# Shaping a minibinder for a Pseudarthrobacter Hpt domain

The target is an Hpt domain-containing protein from Pseudarthrobacter.

Target sequence: MIDGVNPQVIQDLGRELNSPHAALRFLTDFLAMLPQRFTRIQSAVAAQDSEDAMDAVLSLKITAAMTGASETEAGCLALQASIKNEDFAVAQIQTRQLGDIVARLNQAAQPFSRAQGSFGPCAERR

Starting binder: SEELRAKARRLFKKFTIRELKYAKEFVEYLIERYKESGSEEELKVLYIILEVVDEVLAEKEAEQ

The two are predicted to dock like this:
Amino acid sequence: MIDGVNPQVIQDLGRELNSPHAALRFLTDFLAMLPQRFTRIQSAVAAQDSEDAMDAVLSLKITAAMTGASETEAGCLALQASIKNEDFAVAQIQTRQLGDIVARLNQAAQPFSRAQGSFGPCAERR
Amino acid sequence: SEELRAKARRLFKKFTIRELKYAKEFVEYLIERYKESGSEEELKVLYIILEVVDEVLAEKEAEQ
């Protein structure tokens, strides 16, 4: 179970894709891109670049929505509102809050990453 | 597959044109990854999702 991800969305995706494996791959790919997407948000907000910050936030928000990462999506929605108002003092606070969400997701994802790596083409190493 | 199209359409209709472009970019990224390591079945599903995002994009752009 990964905190901050709605498991019903992943289960529904697995059913719709005719492959539970494909649904987990969607989530895994989202999680792999998460640090880079967050860093882009952090940099754009620090630069007070409204256009770049909005692009960065929307990129993360929409991919989080598609994978069921509901807590990440909600954090992006709040940040989107502050960037639209050009309230970068609030946006910086919300970016830190989003960073906590991202850190928790990365920690929750580590067992999945290690398990997949262990079952690579050389699964017989044990 | 009609259920997949309907659910994808319902989701994408909630997005703005700008948001849909990010959704399309993500689907295209997944297609490229899955061409190398995914199954034919997974690719078919991704192409259906891509078709739906393009349809919704075209509809919203026509409304401008």
């Amino acid at each position: 179970m990964i905190d901050g991800v709605n498991p019903q969305v992943i289960q529904d995706l697995g059913r719709e894709l005719n492959s539970p494996h494909a649904a987990l791959r969607f989530l895994t790919d989202f999680l792999a891109m998460l640090p880079q997407r967050f860093t882009r948000i952090q940099s754009a907000v620090a630069a007070q670049d409204s256009e770049d910050a909005m692009d960065a936030v929307l990129s993360l928000k929409i991919t989080a929505a598609m994978t069921g990462a509901s807590e990440t999506e909600a954090g992006c929605l709040a940040l989107q509102a502050s960037i639209k108002n050009e309230d970068f003092a609030v946006a910086q606070i919300q970016t830190r809050q989003l960073g906590d969400i991202v850190a928790r997701l990365n920690q929750a994802a580590q067992p999945f990453s290690r398990a997949q790596g262990s079952f690579g083409p050389c699964a017989e190493r044990r | 597959s009609e259920e997949l199209r309907a659910k994808a359409r319902r989701l994408f209709k909630k997005f703005t044109i700008r948001e849909l472009k990010y959704a399309k970019e993500f689907v295209e990224y997944l297609i490229e990854r899955y061409k190398e390591s995914g199954s034919e079945e997974e690719l078919k599903v991704l192409y259906i999702i891509l078709e739906v995002v393009d349809e919704v994009l075209a509809e919203k752009e026509a409304e401008q």

None of these binders has been made or tested, and every structure and outcome here is a prediction.

## Around target D55, L58 and I62

Trial 1 makes F15→Y and R18→Q in the binder, and the predicted complex is about equally stable. In the loop, Y15 keeps the contact with target I62, adds target K61 and hydrogen-bonds to target E73. On helix 2, neutral Q18 gives up arginine's salt bridge to target D55. A gain may be offsetting a loss. The starting design remains the reference, the best design so far, on which each trial builds.

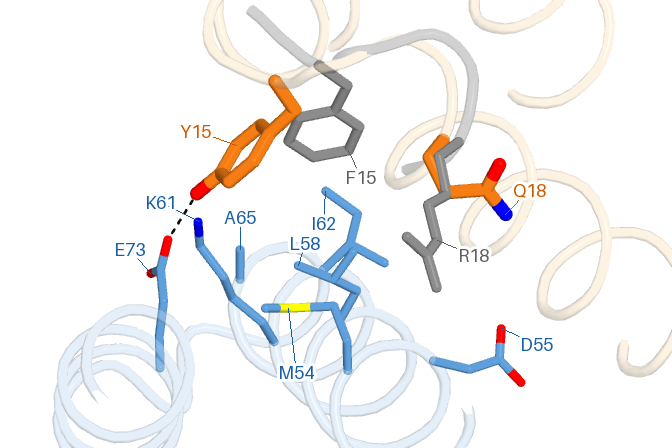
F15→Y and R18→Q near target D55, I62 and E73, with old side chains gray, new ones orange and target residues blue. Throughout, dashed lines are the polar contacts of just the one model drawn; the text goes by what most predictions agree on, which may be fewer bonds.

Trial 2 compares Y22→H with the reference, and the computed outcome is strongly positive for binding. Like tyrosine, histidine hydrogen-bonds to target D55 and rests against target L58, S59 and I62. Binder R18 gains a hydrogen bond to the backbone of target E51. The smaller ring may fit more comfortably, though such similar contacts hardly explain so large a gain. H22 joins the reference.

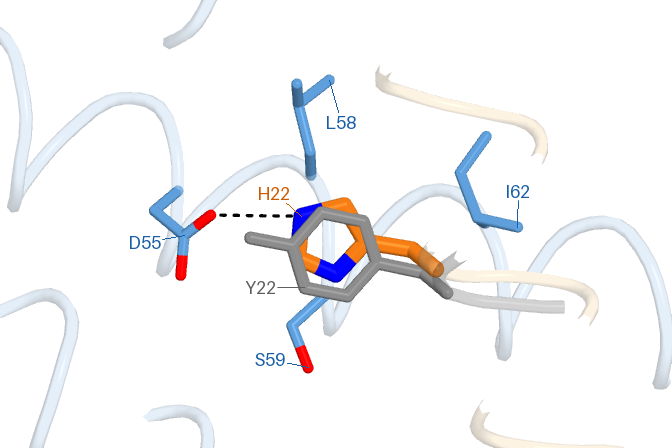
Y22→H among target D55, L58, S59 and I62.

## Along the binder's second helix

Trial 3 combines H22→E, Y34→F and E42→W, which are predicted to hurt binding badly. The variant has no reliable placement on the target, so its contacts are unknown. E22 would put a negative charge beside target D55, F34 lacks the hydroxyl that bonds to target D29, and W42 cannot replace a salt bridge to target R25. Any of these could contribute.

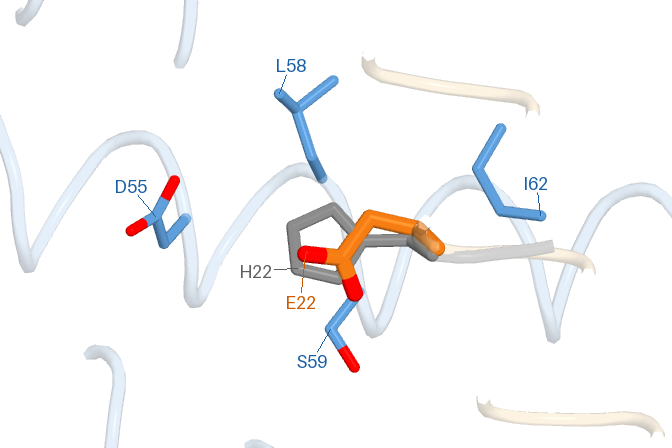
H22→E beside target D55, L58, S59 and I62.

Given A23→D and L30→M in trial 4, the model expects greatly diminished binding and finds no convincing arrangement. In the reference, A23 grazes target I62 and M66, while L30 leans on target D29. Burying aspartate beside two hydrophobic residues could be costly, but its effect cannot be separated from the methionine's.

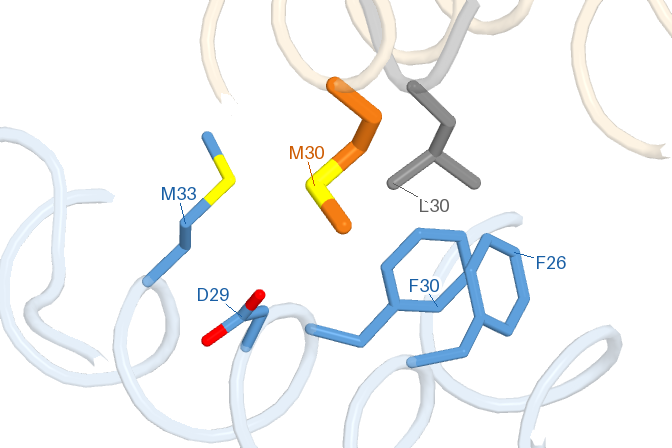
L30→M near target F26, D29, F30 and M33.

Trial 5 pairs E19→M with H22→N, giving a far weaker binder by the model's reckoning. Its position on the target is again uncertain. Methionine cannot reproduce E19's salt bridge to target K61, and asparagine, although able to hydrogen-bond, may cover target L58 and I62 less well than the histidine ring.

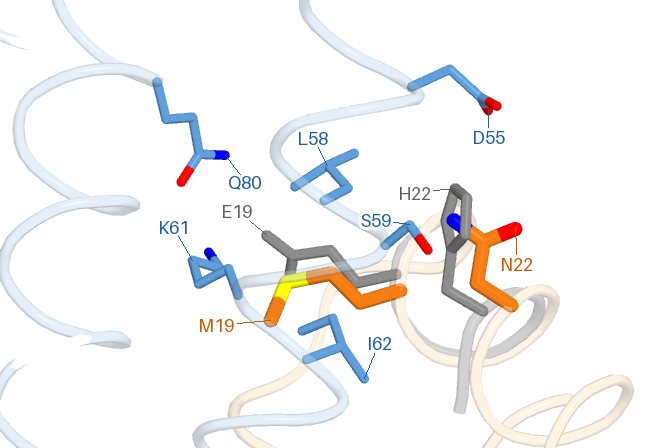
E19→M and H22→N near target D55, L58 and K61, with the variant laid onto the reference's pose.

Following R18→E, E19→D and L46→I in trial 6, the modelled complex is much less stable, with no dependable structure. R18 normally pairs with target E51 and D55, so reversing its charge probably brings repulsion. The other changes shorten the acid that reaches target K61 and reshape a contact with target F26.

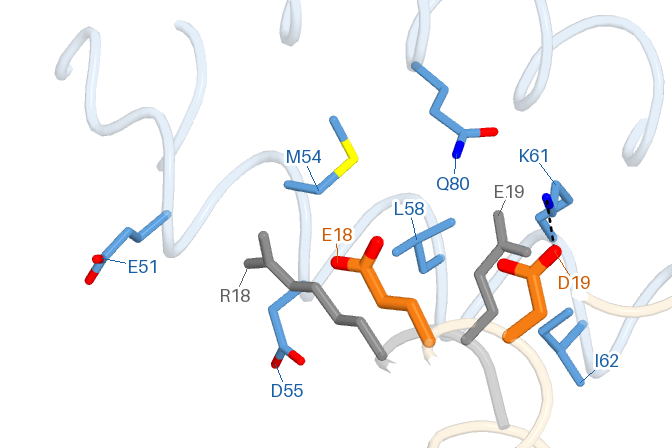
R18→E and E19→D near target E51, D55 and K61.

Trial 7 sets A23→V and F26→V against the reference, and the computed result is essentially flat. V23 sits more fully against target I62 and M66 than alanine does. Binder V26 still meets target F30 and M33 but loses target T63 and M66. Extra bulk at one position may compensate for less at the other. Neither change is kept.

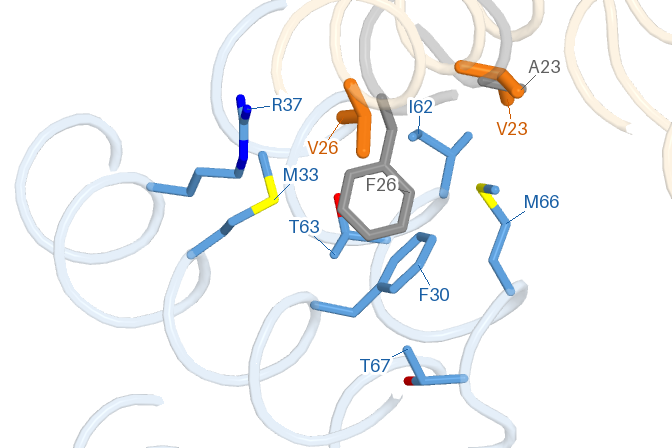
A23→V and F26→V near target F30, M33, I62 and M66.

## Helix 1 at target E16 and L17

In trial 8, the L4→V change is predicted to be about neutral for binding. Leucine rests on target E16, whereas the shorter valine only brushes target E16 and L17. Binder R18 and Y34 also lose hydrogen bonds to the target's backbone, which suggests those bonds are not decisive. The reference keeps L4.

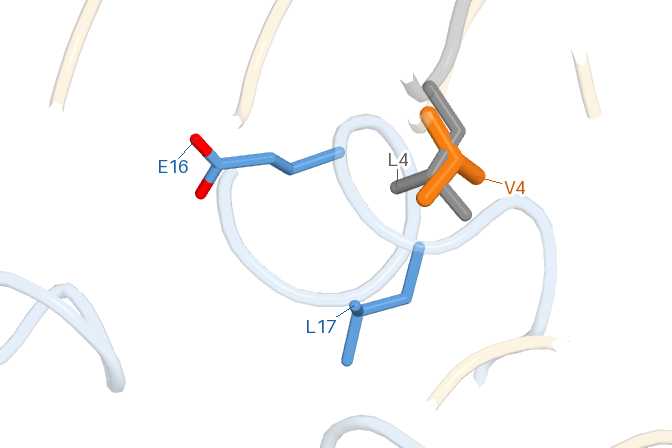
L4→V beside target E16 and L17, with the old binder laid onto the new pose.

## The charges around target L58

Given F15→R, E19→D and L30→F in trial 9, expected binding falls sharply. R15 forms a salt bridge with target E73 but sits near the like charge of target K61. D19 keeps its bridge to that lysine while losing contact with target L58 and I62. Binder F30 spreads across target F26, D29 and M33. The added contacts apparently cannot cover the costs, which may include binder R18's lost bonds to target E51.

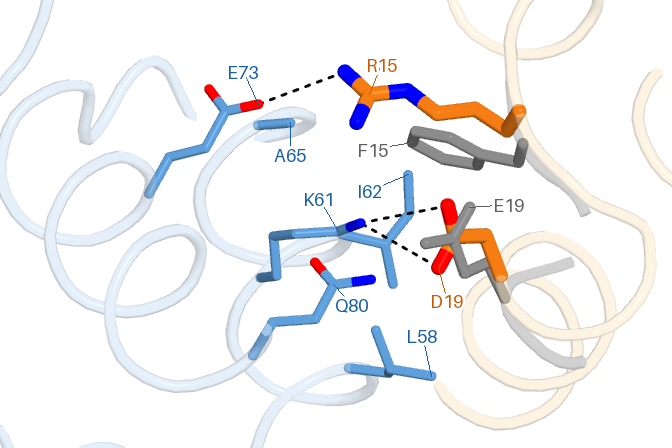
F15→R and E19→D near target L58, K61, I62 and E73.

Trial 10 brings R18→G, Y29→K and L46→I, a variant the model rates as a much weaker binder and cannot place reliably. Glycine removes the side chain that bridges target E51 and D55, and may also loosen the helix. K29 replaces a ring lying on target M33, and I46 alters the branching next to target F26.

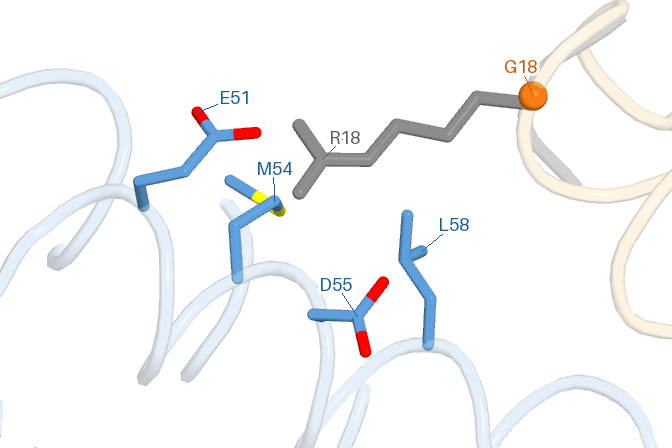
R18→G near target E51, M54, D55 and L58, with the variant laid onto the reference's pose.

## The edge from target L13 to F26

Following E36→K and S39→E in trial 11, the predicted complex is more stable. Position 36 has no lasting target contact before or after, while E39, in a binder loop, now just reaches target R25. Binder Y34 gains a hydrogen bond to that arginine's backbone, and binder L4 shifts from target E16 to L17. An acid near the arginine is plausibly favorable, but neither change is isolated. Both enter the reference.

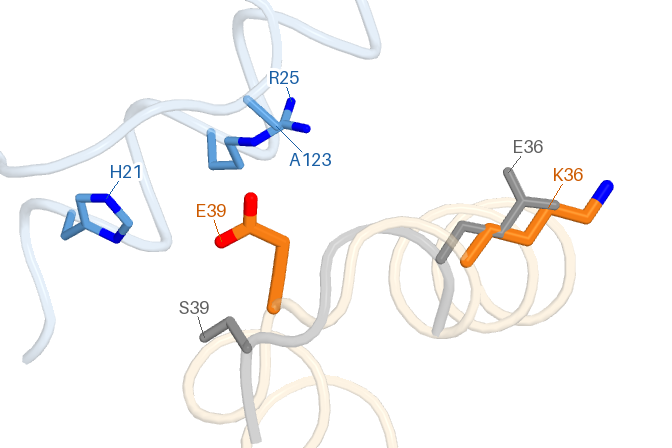
E36→K and S39→E with target H21 and R25, the old binder laid onto the new pose.

Trial 12 makes L4→V, A8→T and L46→V, and the computed outcome is positive for binding. V4 now nestles against target L13 and E16 as well as L17. T8, like alanine, makes no lasting contact, and V46 retains the contact with target F26. Binder K7 gains a salt bridge to target D12, and binder L11 reaches target A65. Since L4→V alone is neutral in trial 8, the gain may depend on the other changes or the updated background. All three carry forward.

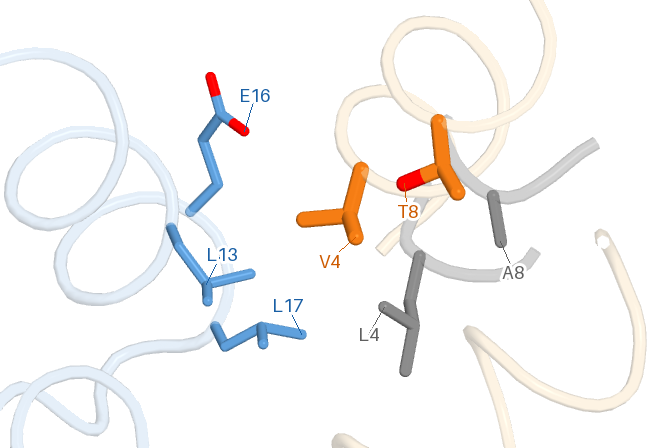
L4→V and A8→T with target L13, E16 and L17.

## The central patches at target F30 and D55

In trial 13, the F26→W and Y34→V changes are predicted to hurt binding. Binder W26 keeps target F30 and T63 and gains M66, but loses target F26 and M33. V34 still touches target R25 but cannot hydrogen-bond to target D29. Either the larger ring's fit or the missing tyrosine could be responsible.

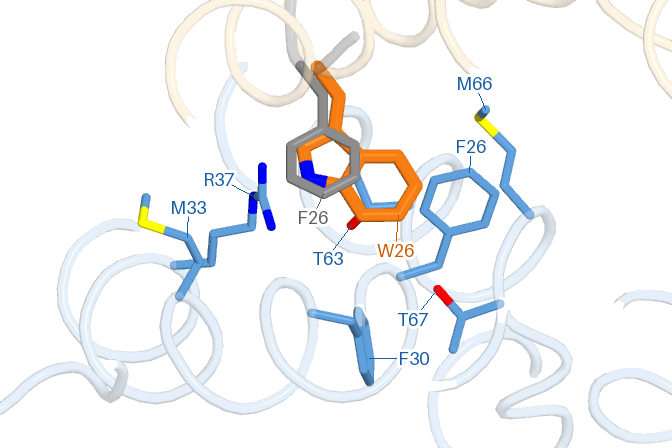
Binder F26→W among target F26, F30, M33, T63 and M66.

Given R18→K alone in trial 14, the model expects far poorer binding. In the reference, arginine forms salt bridges with target E51 and D55, bonds to the backbone of that glutamate and lies across target M54 and L58. Lysine keeps only the L58 contact. Positive charge alone seems insufficient: spanning both acids probably takes arginine's longer reach and broad guanidinium group.

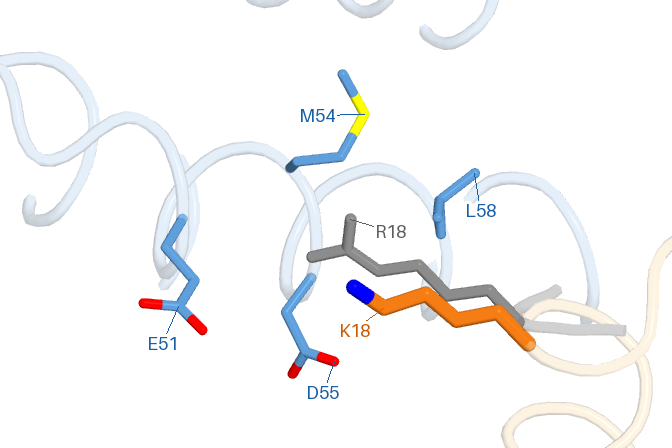
R18→K facing target E51, M54, D55 and L58.

## Hydrophobic contacts at target L17, F30 and I62

Trial 15 makes V4→I, yielding a weaker binder by the model's estimate. Isoleucine touches the same target residues as valine, L13, E16 and L17, and binder E42 gains a hydrogen bond to target H21. These contacts do not explain the decline. V4 stays.

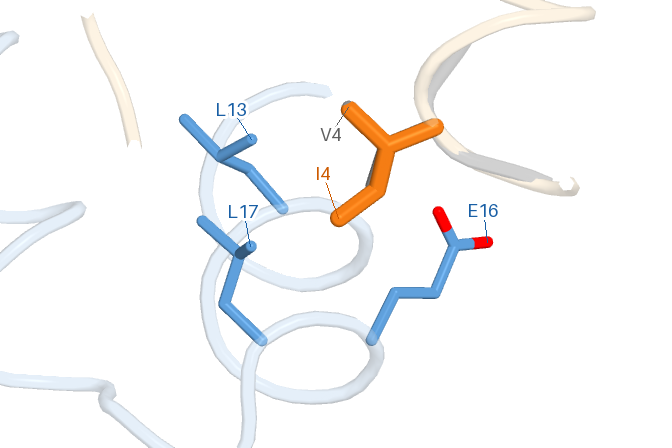
V4→I against target L13, E16 and L17.

Following F15→L, L30→Y and I48→Y in trial 16, the modelled complex is far less stable. Y30 adds contact with target F30 and a hydrogen bond to the backbone of target D29, while Y48 settles on target L13 and L17. However, L15 only skims target I62, where phenylalanine covers target K61, I62 and A65, and binder R18 loses its bridge to target E51. These losses may outweigh the tyrosines' new contacts.

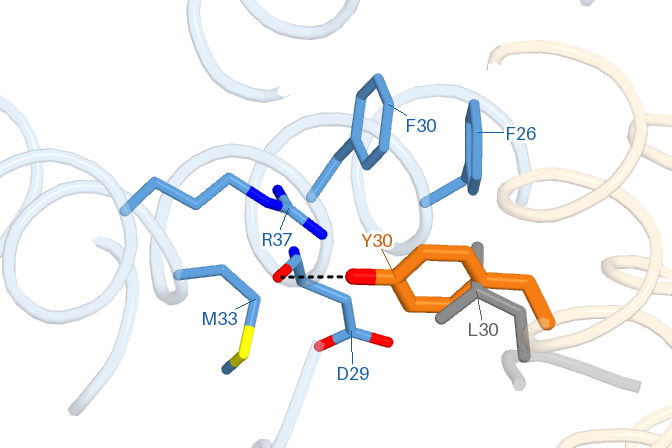
L30→Y near target F26, D29, F30 and M33.

Trial 17 compares V4→L, F12→I and F26→L with the reference, and the computed effect on binding is strongly negative. L4 retains only target E16. I12 loses phenylalanine's hold on target I62 and M66, and binder L26 keeps target F30, M33 and T63 but no longer meets target F26. Packing thins at all three sites, so none can be singled out.

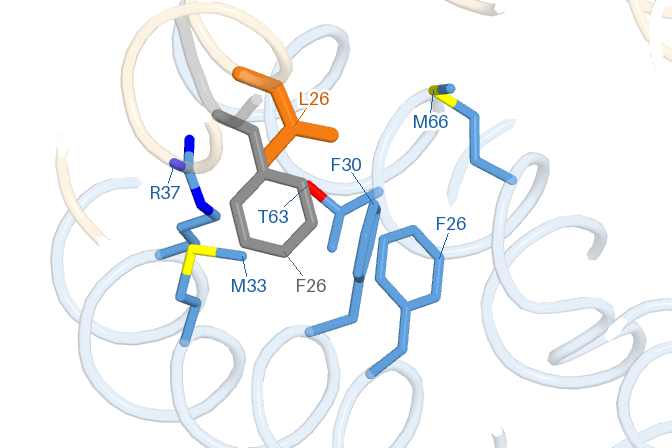
Binder F26→L among target F26, F30, M33 and T63.

## What this target wants from a binder

The best design comes from trial 12 and is predicted to bind far better than the start. It carries L4→V, A8→T, Y22→H, E36→K, S39→E and L46→V.

Final binder: SEEVRAKTRRLFKKFTIRELKHAKEFVEYLIERYKKSGEEEELKVVYIILEVVDEVLAEKEAEQ

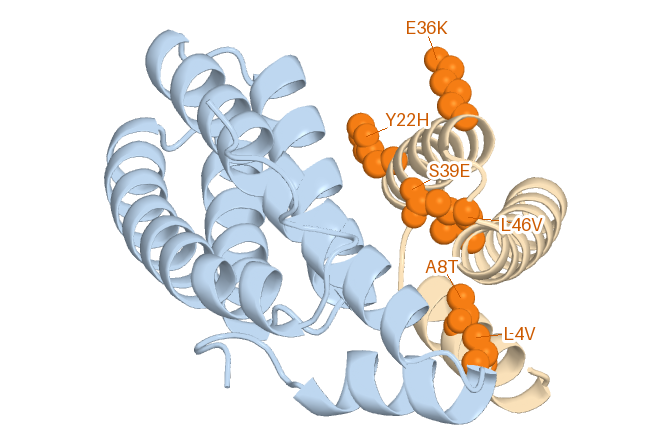
The whole final complex, with the target pale blue, the binder pale orange and side chains that differ from the start as orange spheres.

The predictions most clearly favor two residues on the binder's second helix: arginine at 18, spanning target E51 and D55, and histidine at 22, against target D55, L58 and S59. Single changes support both. At position 4, beside target L13 and L17, valine is preferred to isoleucine.

The remaining preferences are less certain because they come from combined changes. They point to aromatic rings at binder positions 12 and 15 around target I62, and glutamate at 19 for target K61. Binder Y34 supplies a hydrogen bond to target D29, and binder E39 pairs with target R25 in the final model. Binder position 26 suits a hydrophobic side chain against target F30 and M33, either phenylalanine or, alongside V23, valine.

The predictions argue against lysine at 18 and, more tentatively, against acids at 18, 22 or 23, shortening E19, or trading the rings at 12, 15 and 34 for aliphatic side chains. They favor preserving these contacts over adding bulk elsewhere.